The target is a putative nucleotidyltransferase from Pseudomonadota. The site combines an exposed helix, rich in aromatic residues and glycine, with neighbouring strands and loops that carry several charged side chains. The binder is an antibody Fv.

Target sequence: MRPSIALQQHRDRIREIALSHRVTDVRVFGSVLRGEDREGSDLDLLVDPTSETTYFDLGGIQYELSELLGLRVDVLTPGSLPERFKQKVLDEAQRV

Starting Fv: VH: QVQLQESGAGLVKPSETLSLTCGVAGGSISDFAWSWIRQPPGKGLEWIGEIQQDGYAFYNPSLKSRVTISVDTSKSQFSLKLSSVTAADTAVYYCARKDIQVNPLGYLTYWGQGTLVTVSS VL: DIQMTQSPSILSASVGDRVTITCRASQSGYFYLAWYQQKPGKAPTLVIYDVDKLQSGVPSRFSGTESGTEFTLTISSLQPDDFATYYCQQNRPTRSTFGQGTKLEIK

Co-folded model of the target and the binder:
Amino acid sequence: MRPSIALQQHRDRIREIALSHRVTDVRVFGSVLRGEDREGSDLDLLVDPTSETTYFDLGGIQYELSELLGLRVDVLTPGSLPERFKQKVLDEAQRV
Amino acid sequence: QVQLQESGAGLVKPSETLSLTCGVAGGSISDFAWSWIRQPPGKGLEWIGEIQQDGYAFYNPSLKSRVTISVDTSKSQFSLKLSSVTAADTAVYYCARKDIQVNPLGYLTYWGQGTLVTVSS
Amino acid sequence: DIQMTQSPSILSASVGDRVTITCRASQSGYFYLAWYQQKPGKAPTLVIYDVDKLQSGVPSRFSGTESGTEFTLTISSLQPDDFATYYCQQNRPTRSTFGQGTKLEIK
């Protein structure tokens, strides 16, 4: 299943799982936004952490969504974005 | 200083389970992710998988059906089990710390010395 | 999956040479990229992180660059201590892939 189709079909559940962890927002970025995703592509998510957020929250979101969707889900925060594409991701990311 | 040390049996029979433990000294286990990497003699590095705090584990797809990584924070240890081994699983096995605390540090900054595991009758 | 292909597999060079090792990703993507050095009988050590940043204690003769899907490790003036095998690593939060390695042999 293409990540863009999975996002369309499961948008509310994706939001629910992500926000059940200590994060305040969940956005999508990458190939899904540009319509360039294919079967086997990752679903890339950006979440906004709180002062209480731990790496357990990020790992939990990744694991639970990967199990729900049957595809690879990567979760990043603004602070964990590789510097070489940080601004591009922050500019393009769209709310789930 | 963080120090990592692999331990476990150096010889495993075919079809049995390879089992290794990595002891972590000089730092908190719960603030990082922890990886296993292997290297067959004379060959390159192969990422096996990693475990994040709270026990979430992620695996190399080629090994996923046979591998389990776990963590014991009370003992400052994490472990590797690889089931149904064959001669192809003979390798030096490394444990390593993945620094995930500061962007962009998802890299393997501290490695154990490695331990050779031989799969042989 | 993103595969990392290194070239060359073996590089022979003399002390003082400028050498380059390349690593090509099978596709573009948002991933971390690092370079590791491994000497015989030893564990790998991190040399370059996030494409072009030197790890603490690594000599300034090491540098990294990116152009499209191609990543390059450069040693500006090869020293005897630089004899080793070099690996690139594509790394994402939940998975990682190493290149197959480049053995740097000093003539």

All structures and binding outcomes here are computed predictions, not measurements. Binder residues carry H: or L: for the heavy or light chain, each numbered sequentially, and target residues have no prefix. Each variant is built on the working design, the best so far, and compared with it.

We begin with H:D54→N in CDR-H2, where the aspartate rests against F56. The calculations indicate that this favors complex formation, and it joins the working design. Asparagine keeps the same contact, so the likely benefit is that a neutral amide costs less to shield from water beside an aromatic ring than a carboxylate does.

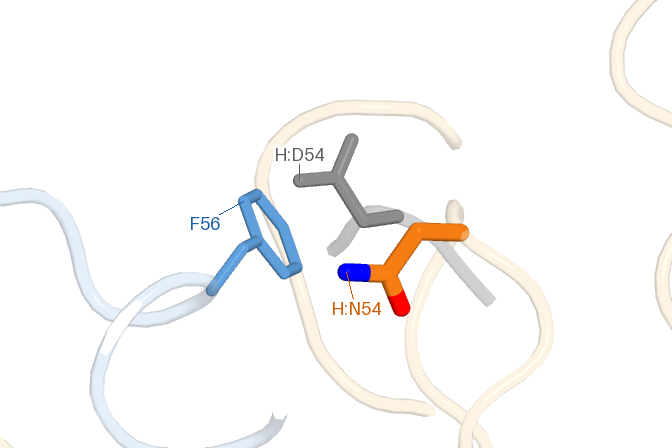
H:D54→N beside F56, with the old side chain gray, the new one orange and the target blue. These views use one predicted model apiece and draw its polar contacts as dashes; the discussion ignores those that don't recur across predictions.

H:P104→S replaces a CDR-H3 proline that only grazes S80. With this change, predicted affinity climbs, and the serine is carried forward. It has no more contact with S80 than proline had, but nearby H:V102 now meets P49 and makes a backbone hydrogen bond to T77. Removing the proline's constraint probably lets the loop settle against the target.

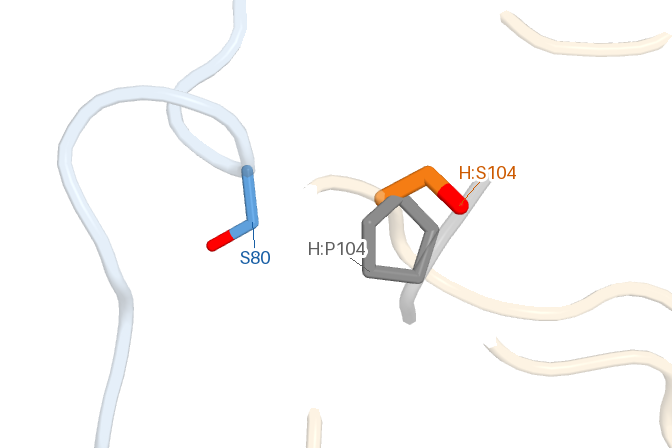
H:P104→S next to S80.

H:Y56→R and H:S104→R come together. The CDR-H2 tyrosine lies over G59, G60 and Y63 and hydrogen-bonds to E64, while the serine skims S80. This variant is expected to bind far less tightly than the working design and is dropped. H:R56 keeps Y63 and forms a salt bridge with E64 but leaves the glycines, and H:R104 finds no steady partner. A long, charged side chain may be costly at either position.

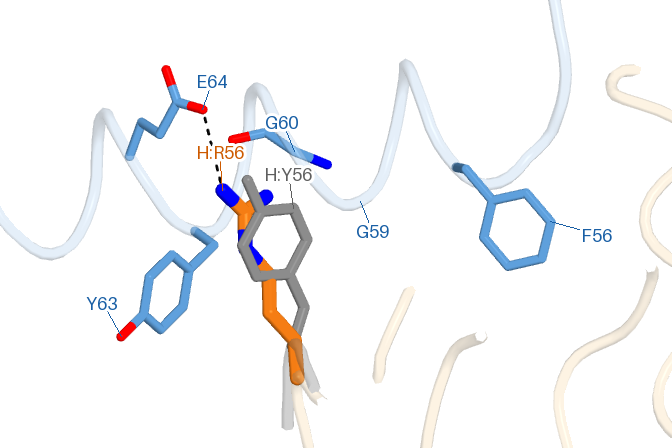
H:Y56→R with G59, G60, Y63 and E64.

H:Y56→F removes that tyrosine's hydroxyl, and H:A57→F enlarges a neighbour that scarcely reaches Y63. The pair is calculated to be neutral toward complex formation, so the working design stands. H:F56 still covers the helix without bonding to E64, and H:F57 leans on Y63. Either these differences matter little or they cancel.

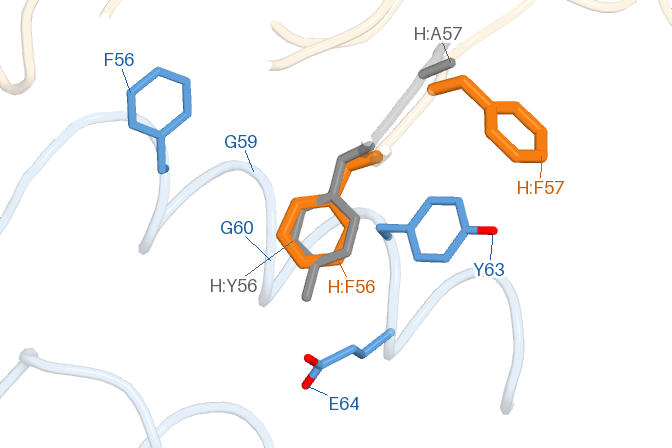
H:Y56→F and H:A57→F along G59, G60, Y63 and E64.

In the light chain, L:F31→R alters a CDR-L1 residue at the edge of P82, and L:R92→Y replaces a CDR-L3 arginine salt-bridged to D42, D44 and D74. Where both are made, modelled affinity falls, and neither is kept. The pose shifts, leaving L:R31 only brushing S80 and L81, and L:Y92 just reaching D74 and L76. Losing the positive charge at the acidic patch is a plausible cause, though the two changes are not separated.

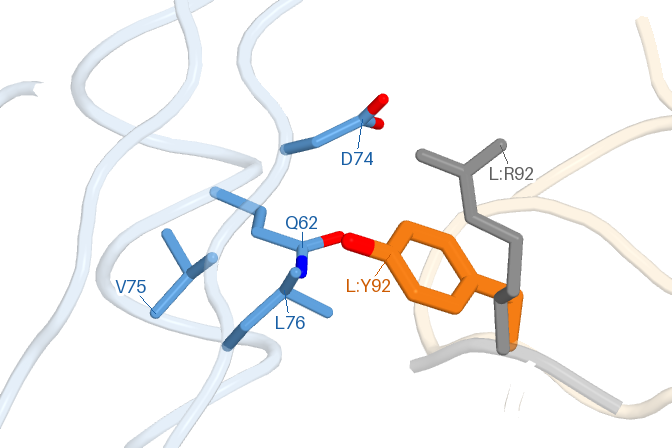
L:R92→Y near D74 and L76, with the old binder laid onto the new pose.

L:Y32→S shortens a CDR-L1 tyrosine that lies along S80, L81 and P82 and hydrogen-bonds to the backbone there. The variant is predicted to bind about as well as the working design, which stays unchanged. Serine makes no lasting contact, while L:F71 comes against R84. The tyrosine seems to contribute less than its contacts suggest.

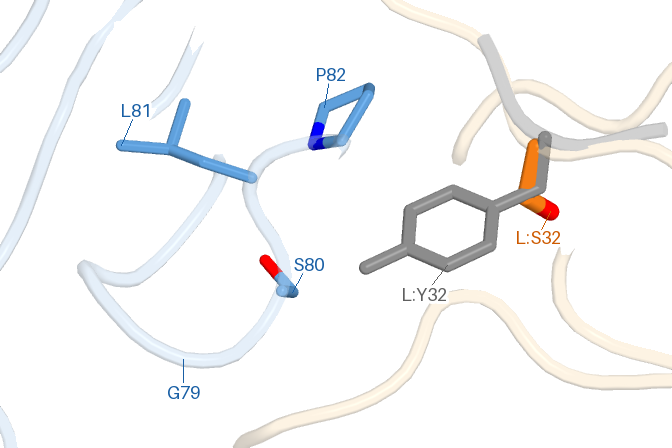
L:Y32→S beside S80, L81 and P82.

L:Y32→N puts an amide in place of the same ring on that loop. The calculations show little effect on complex formation, and the tyrosine stays. Asparagine also loses touch with the target, while H:L105 picks up L76. The ring looks dispensable, perhaps because small adjustments elsewhere compensate.

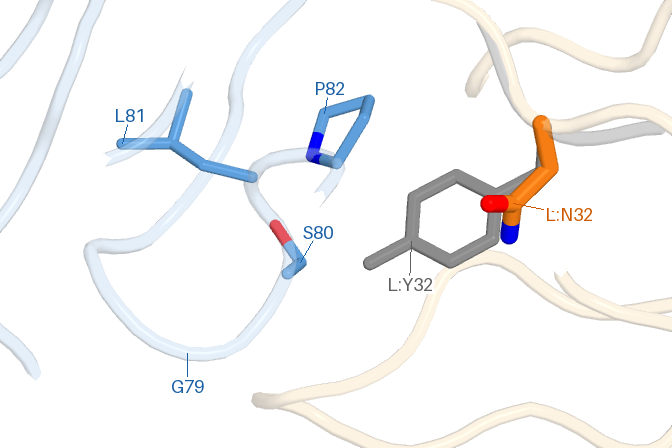
L:Y32→N beside S80, L81 and P82.

H:N103→S is paired with L:P93→Y. The CDR-H3 asparagine hydrogen-bonds to T77 and touches G79, and the CDR-L3 proline sits against D74 and L76. With both in place, predicted affinity is preserved, and neither is adopted. Serine retains only G79, while tyrosine reaches Y55, L58 and Q62, with a backbone hydrogen bond to Y55. The new helix contacts may offset those surrendered.

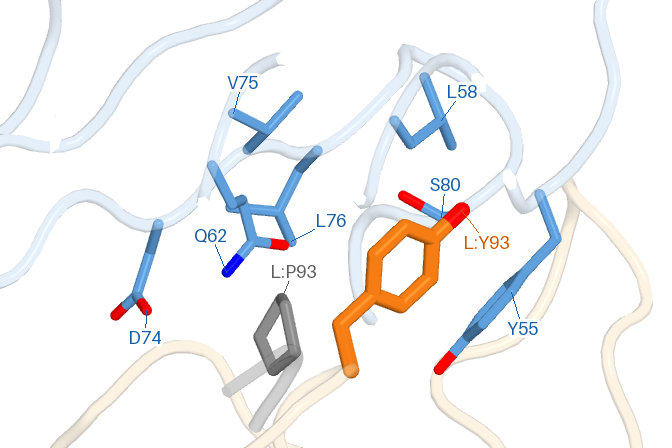
L:P93→Y among Y55, L58, Q62, D74 and L76.

H:Y56→H puts a smaller ring where tyrosine spans G59, G60, Y63 and E64. This variant is expected to bind as well as the working design and does not replace it. Histidine holds only Y63. The glycine contacts and the E64 bond therefore appear optional, and leaving the glycines is unlikely by itself to explain the double-arginine result.

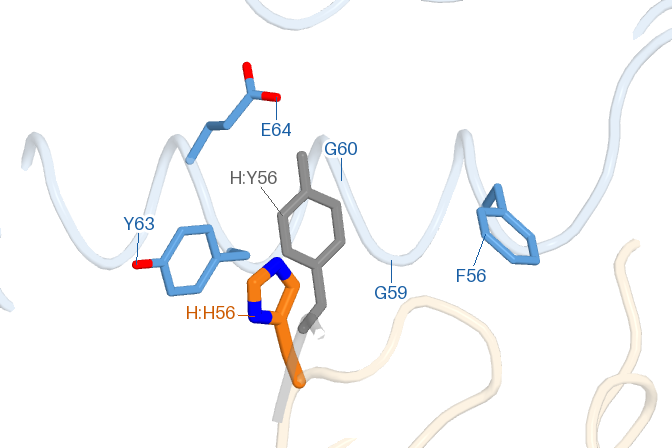
H:Y56→H with G59, G60, Y63 and E64.

H:A33→W enlarges a CDR-H1 residue with no steady target contact, and H:N54→Y replaces the amide beside F56. By calculation, the pair disfavors complex formation, so it is set aside. Tryptophan reaches Y55 and tyrosine stays against F56. These contacts do not explain the result, though crowding by either ring is possible.

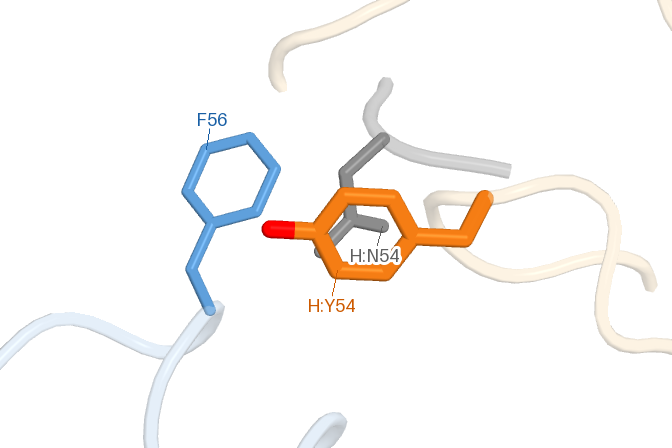
H:N54→Y beside F56.

H:F58→V trims a CDR-H2 ring that rests on G59, Q62 and Y63. Here computed affinity drops, and phenylalanine is retained. Valine has no stable contact with the target, and L:T94 also comes away from Q62. The position probably needs enough reach to cover this face of the helix.

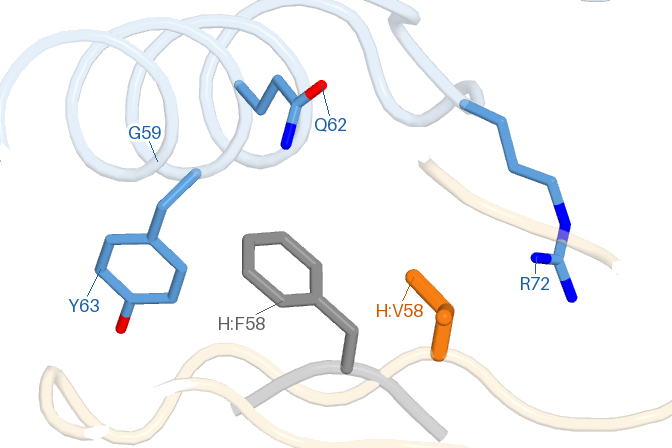
H:F58→V facing G59, Q62 and Y63.

H:Q52→W and H:Q101→M replace a CDR-H2 glutamine lying against Y55 and a CDR-H3 glutamine at its fringe. The variant is predicted to bind less tightly than the working design and is not kept. Tryptophan spreads over Y55, L58 and G59, while methionine finds no consistent partner. The broader contact gives no clear reason for the loss, and either change could be responsible.

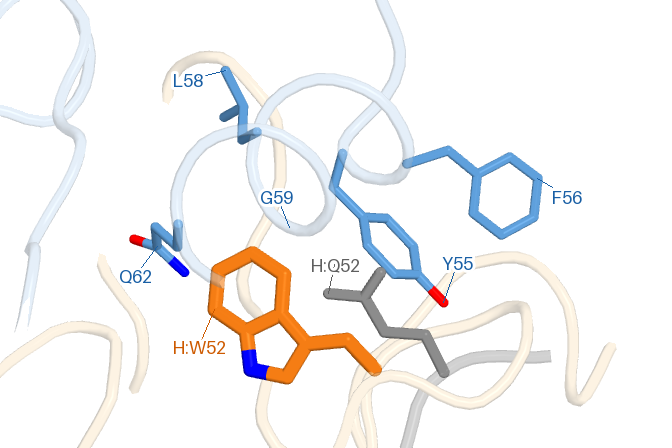
H:Q52→W with Y55, L58 and G59.

H:V102→W enlarges the CDR-H3 valine that nestles against P49, T53 and T54 and bonds through its backbone to T77. The calculations find it neutral toward complex formation, so valine remains. Tryptophan keeps the packing but loses the T77 bond, while H:N103 gains a backbone bond with S80. There seems to be room for bulk here, but no net reward.

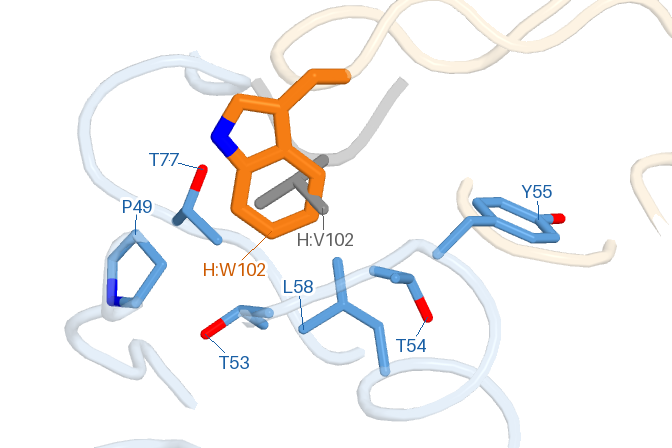
H:V102→W among P49, T53, T54 and T77.

H:I100→W changes a CDR-H3 residue touching Y55, alongside L:S28→V at a CDR-L1 position with no regular target contact. Where these are made, predicted affinity declines, and both are discarded. Tryptophan still meets only Y55, and valine stays clear of the target. The contacts leave this unexplained, and the cost might lie in the shape of either loop.

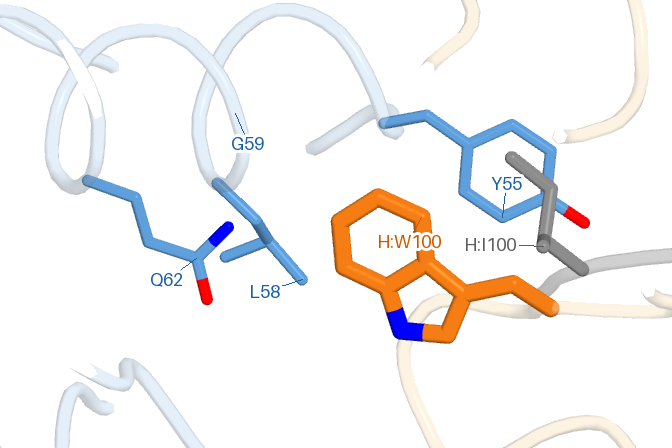
H:I100→W near Y55, L58, G59 and Q62.

L:T94→E replaces a CDR-L3 threonine that touches Q62 and hydrogen-bonds to D74. This variant is expected to bind more weakly than the working design, so threonine stays. Glutamate hydrogen-bonds to Q62 but brings its charge close to D74, and L:P93 loses contact with that aspartate. Repulsion between the carboxylates is the likely reason.

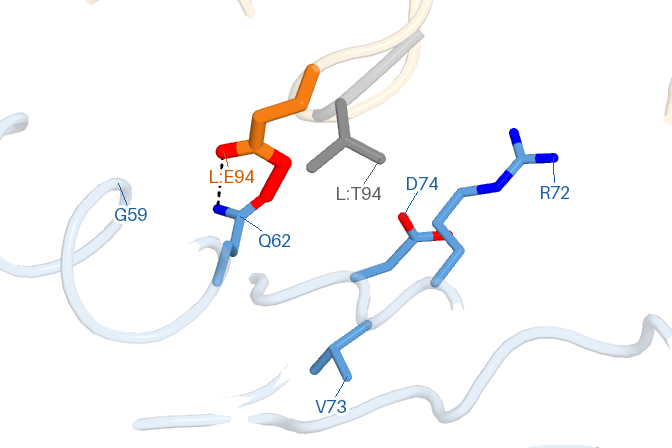
L:T94→E with Q62 and D74.

H:Q52→L and H:Q53→A replace adjacent CDR-H2 glutamines, the first against Y55 and the second without a steady contact in the working design. The calculations indicate that the pair favors complex formation, and both are kept. Leucine touches Y55 and F56, and alanine meets F56. Modest nonpolar side chains probably suit these rings better than long polar ones, although neither change can take the credit alone.

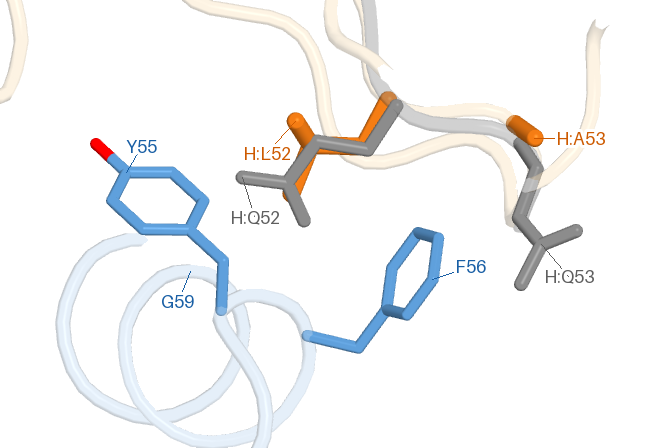
H:Q52→L and H:Q53→A beside Y55, F56 and G59.

The best design overall thus carries H:Q52→L, H:Q53→A, H:D54→N and H:P104→S. It is predicted to be far better than the starting Fv, and its interface is modelled with confidence.

Final Fv: VH: QVQLQESGAGLVKPSETLSLTCGVAGGSISDFAWSWIRQPPGKGLEWIGEILANGYAFYNPSLKSRVTISVDTSKSQFSLKLSSVTAADTAVYYCARKDIQVNSLGYLTYWGQGTLVTVSS VL: DIQMTQSPSILSASVGDRVTITCRASQSGYFYLAWYQQKPGKAPTLVIYDVDKLQSGVPSRFSGTESGTEFTLTISSLQPDDFATYYCQQNRPTRSTFGQGTKLEIK

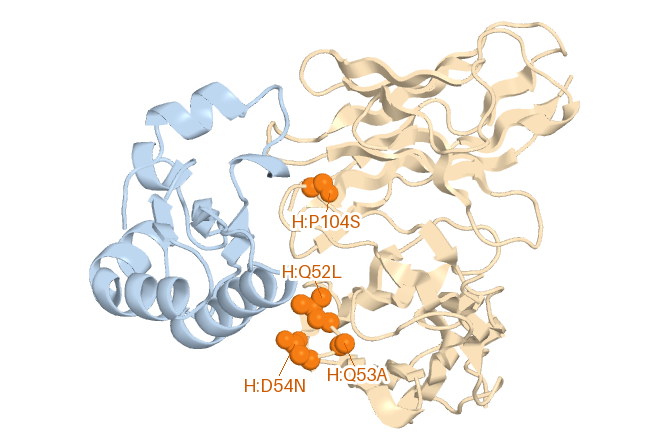
The whole final complex, with the target pale blue, the binder pale orange and the side chains that differ from the start as orange spheres.

Against this target, the predictions favor compact, uncharged side chains around Y55 and F56, as H:L52, H:A53, H:N54 and H:I100 provide, and the reach of H:F58 across G59, Q62 and Y63. In CDR-H3 they prefer serine to proline at H:104, apparently so that H:V102 can settle by P49 and T77. At the acidic patch they favor keeping the positive L:R92 and a small, neutral hydrogen-bonding residue at L:94. L:Y30 against F29 and F85, and L:E66 paired with R84, also belong to the modelled interface but are untested, while L:32, H:56 and H:102 tolerate some substitution. The predictions argue against a negative charge beside D74 and a short side chain at H:58. On the less direct evidence of paired changes, they also discourage tryptophans around Y55 and, most strongly, arginines at H:56 and H:104 together.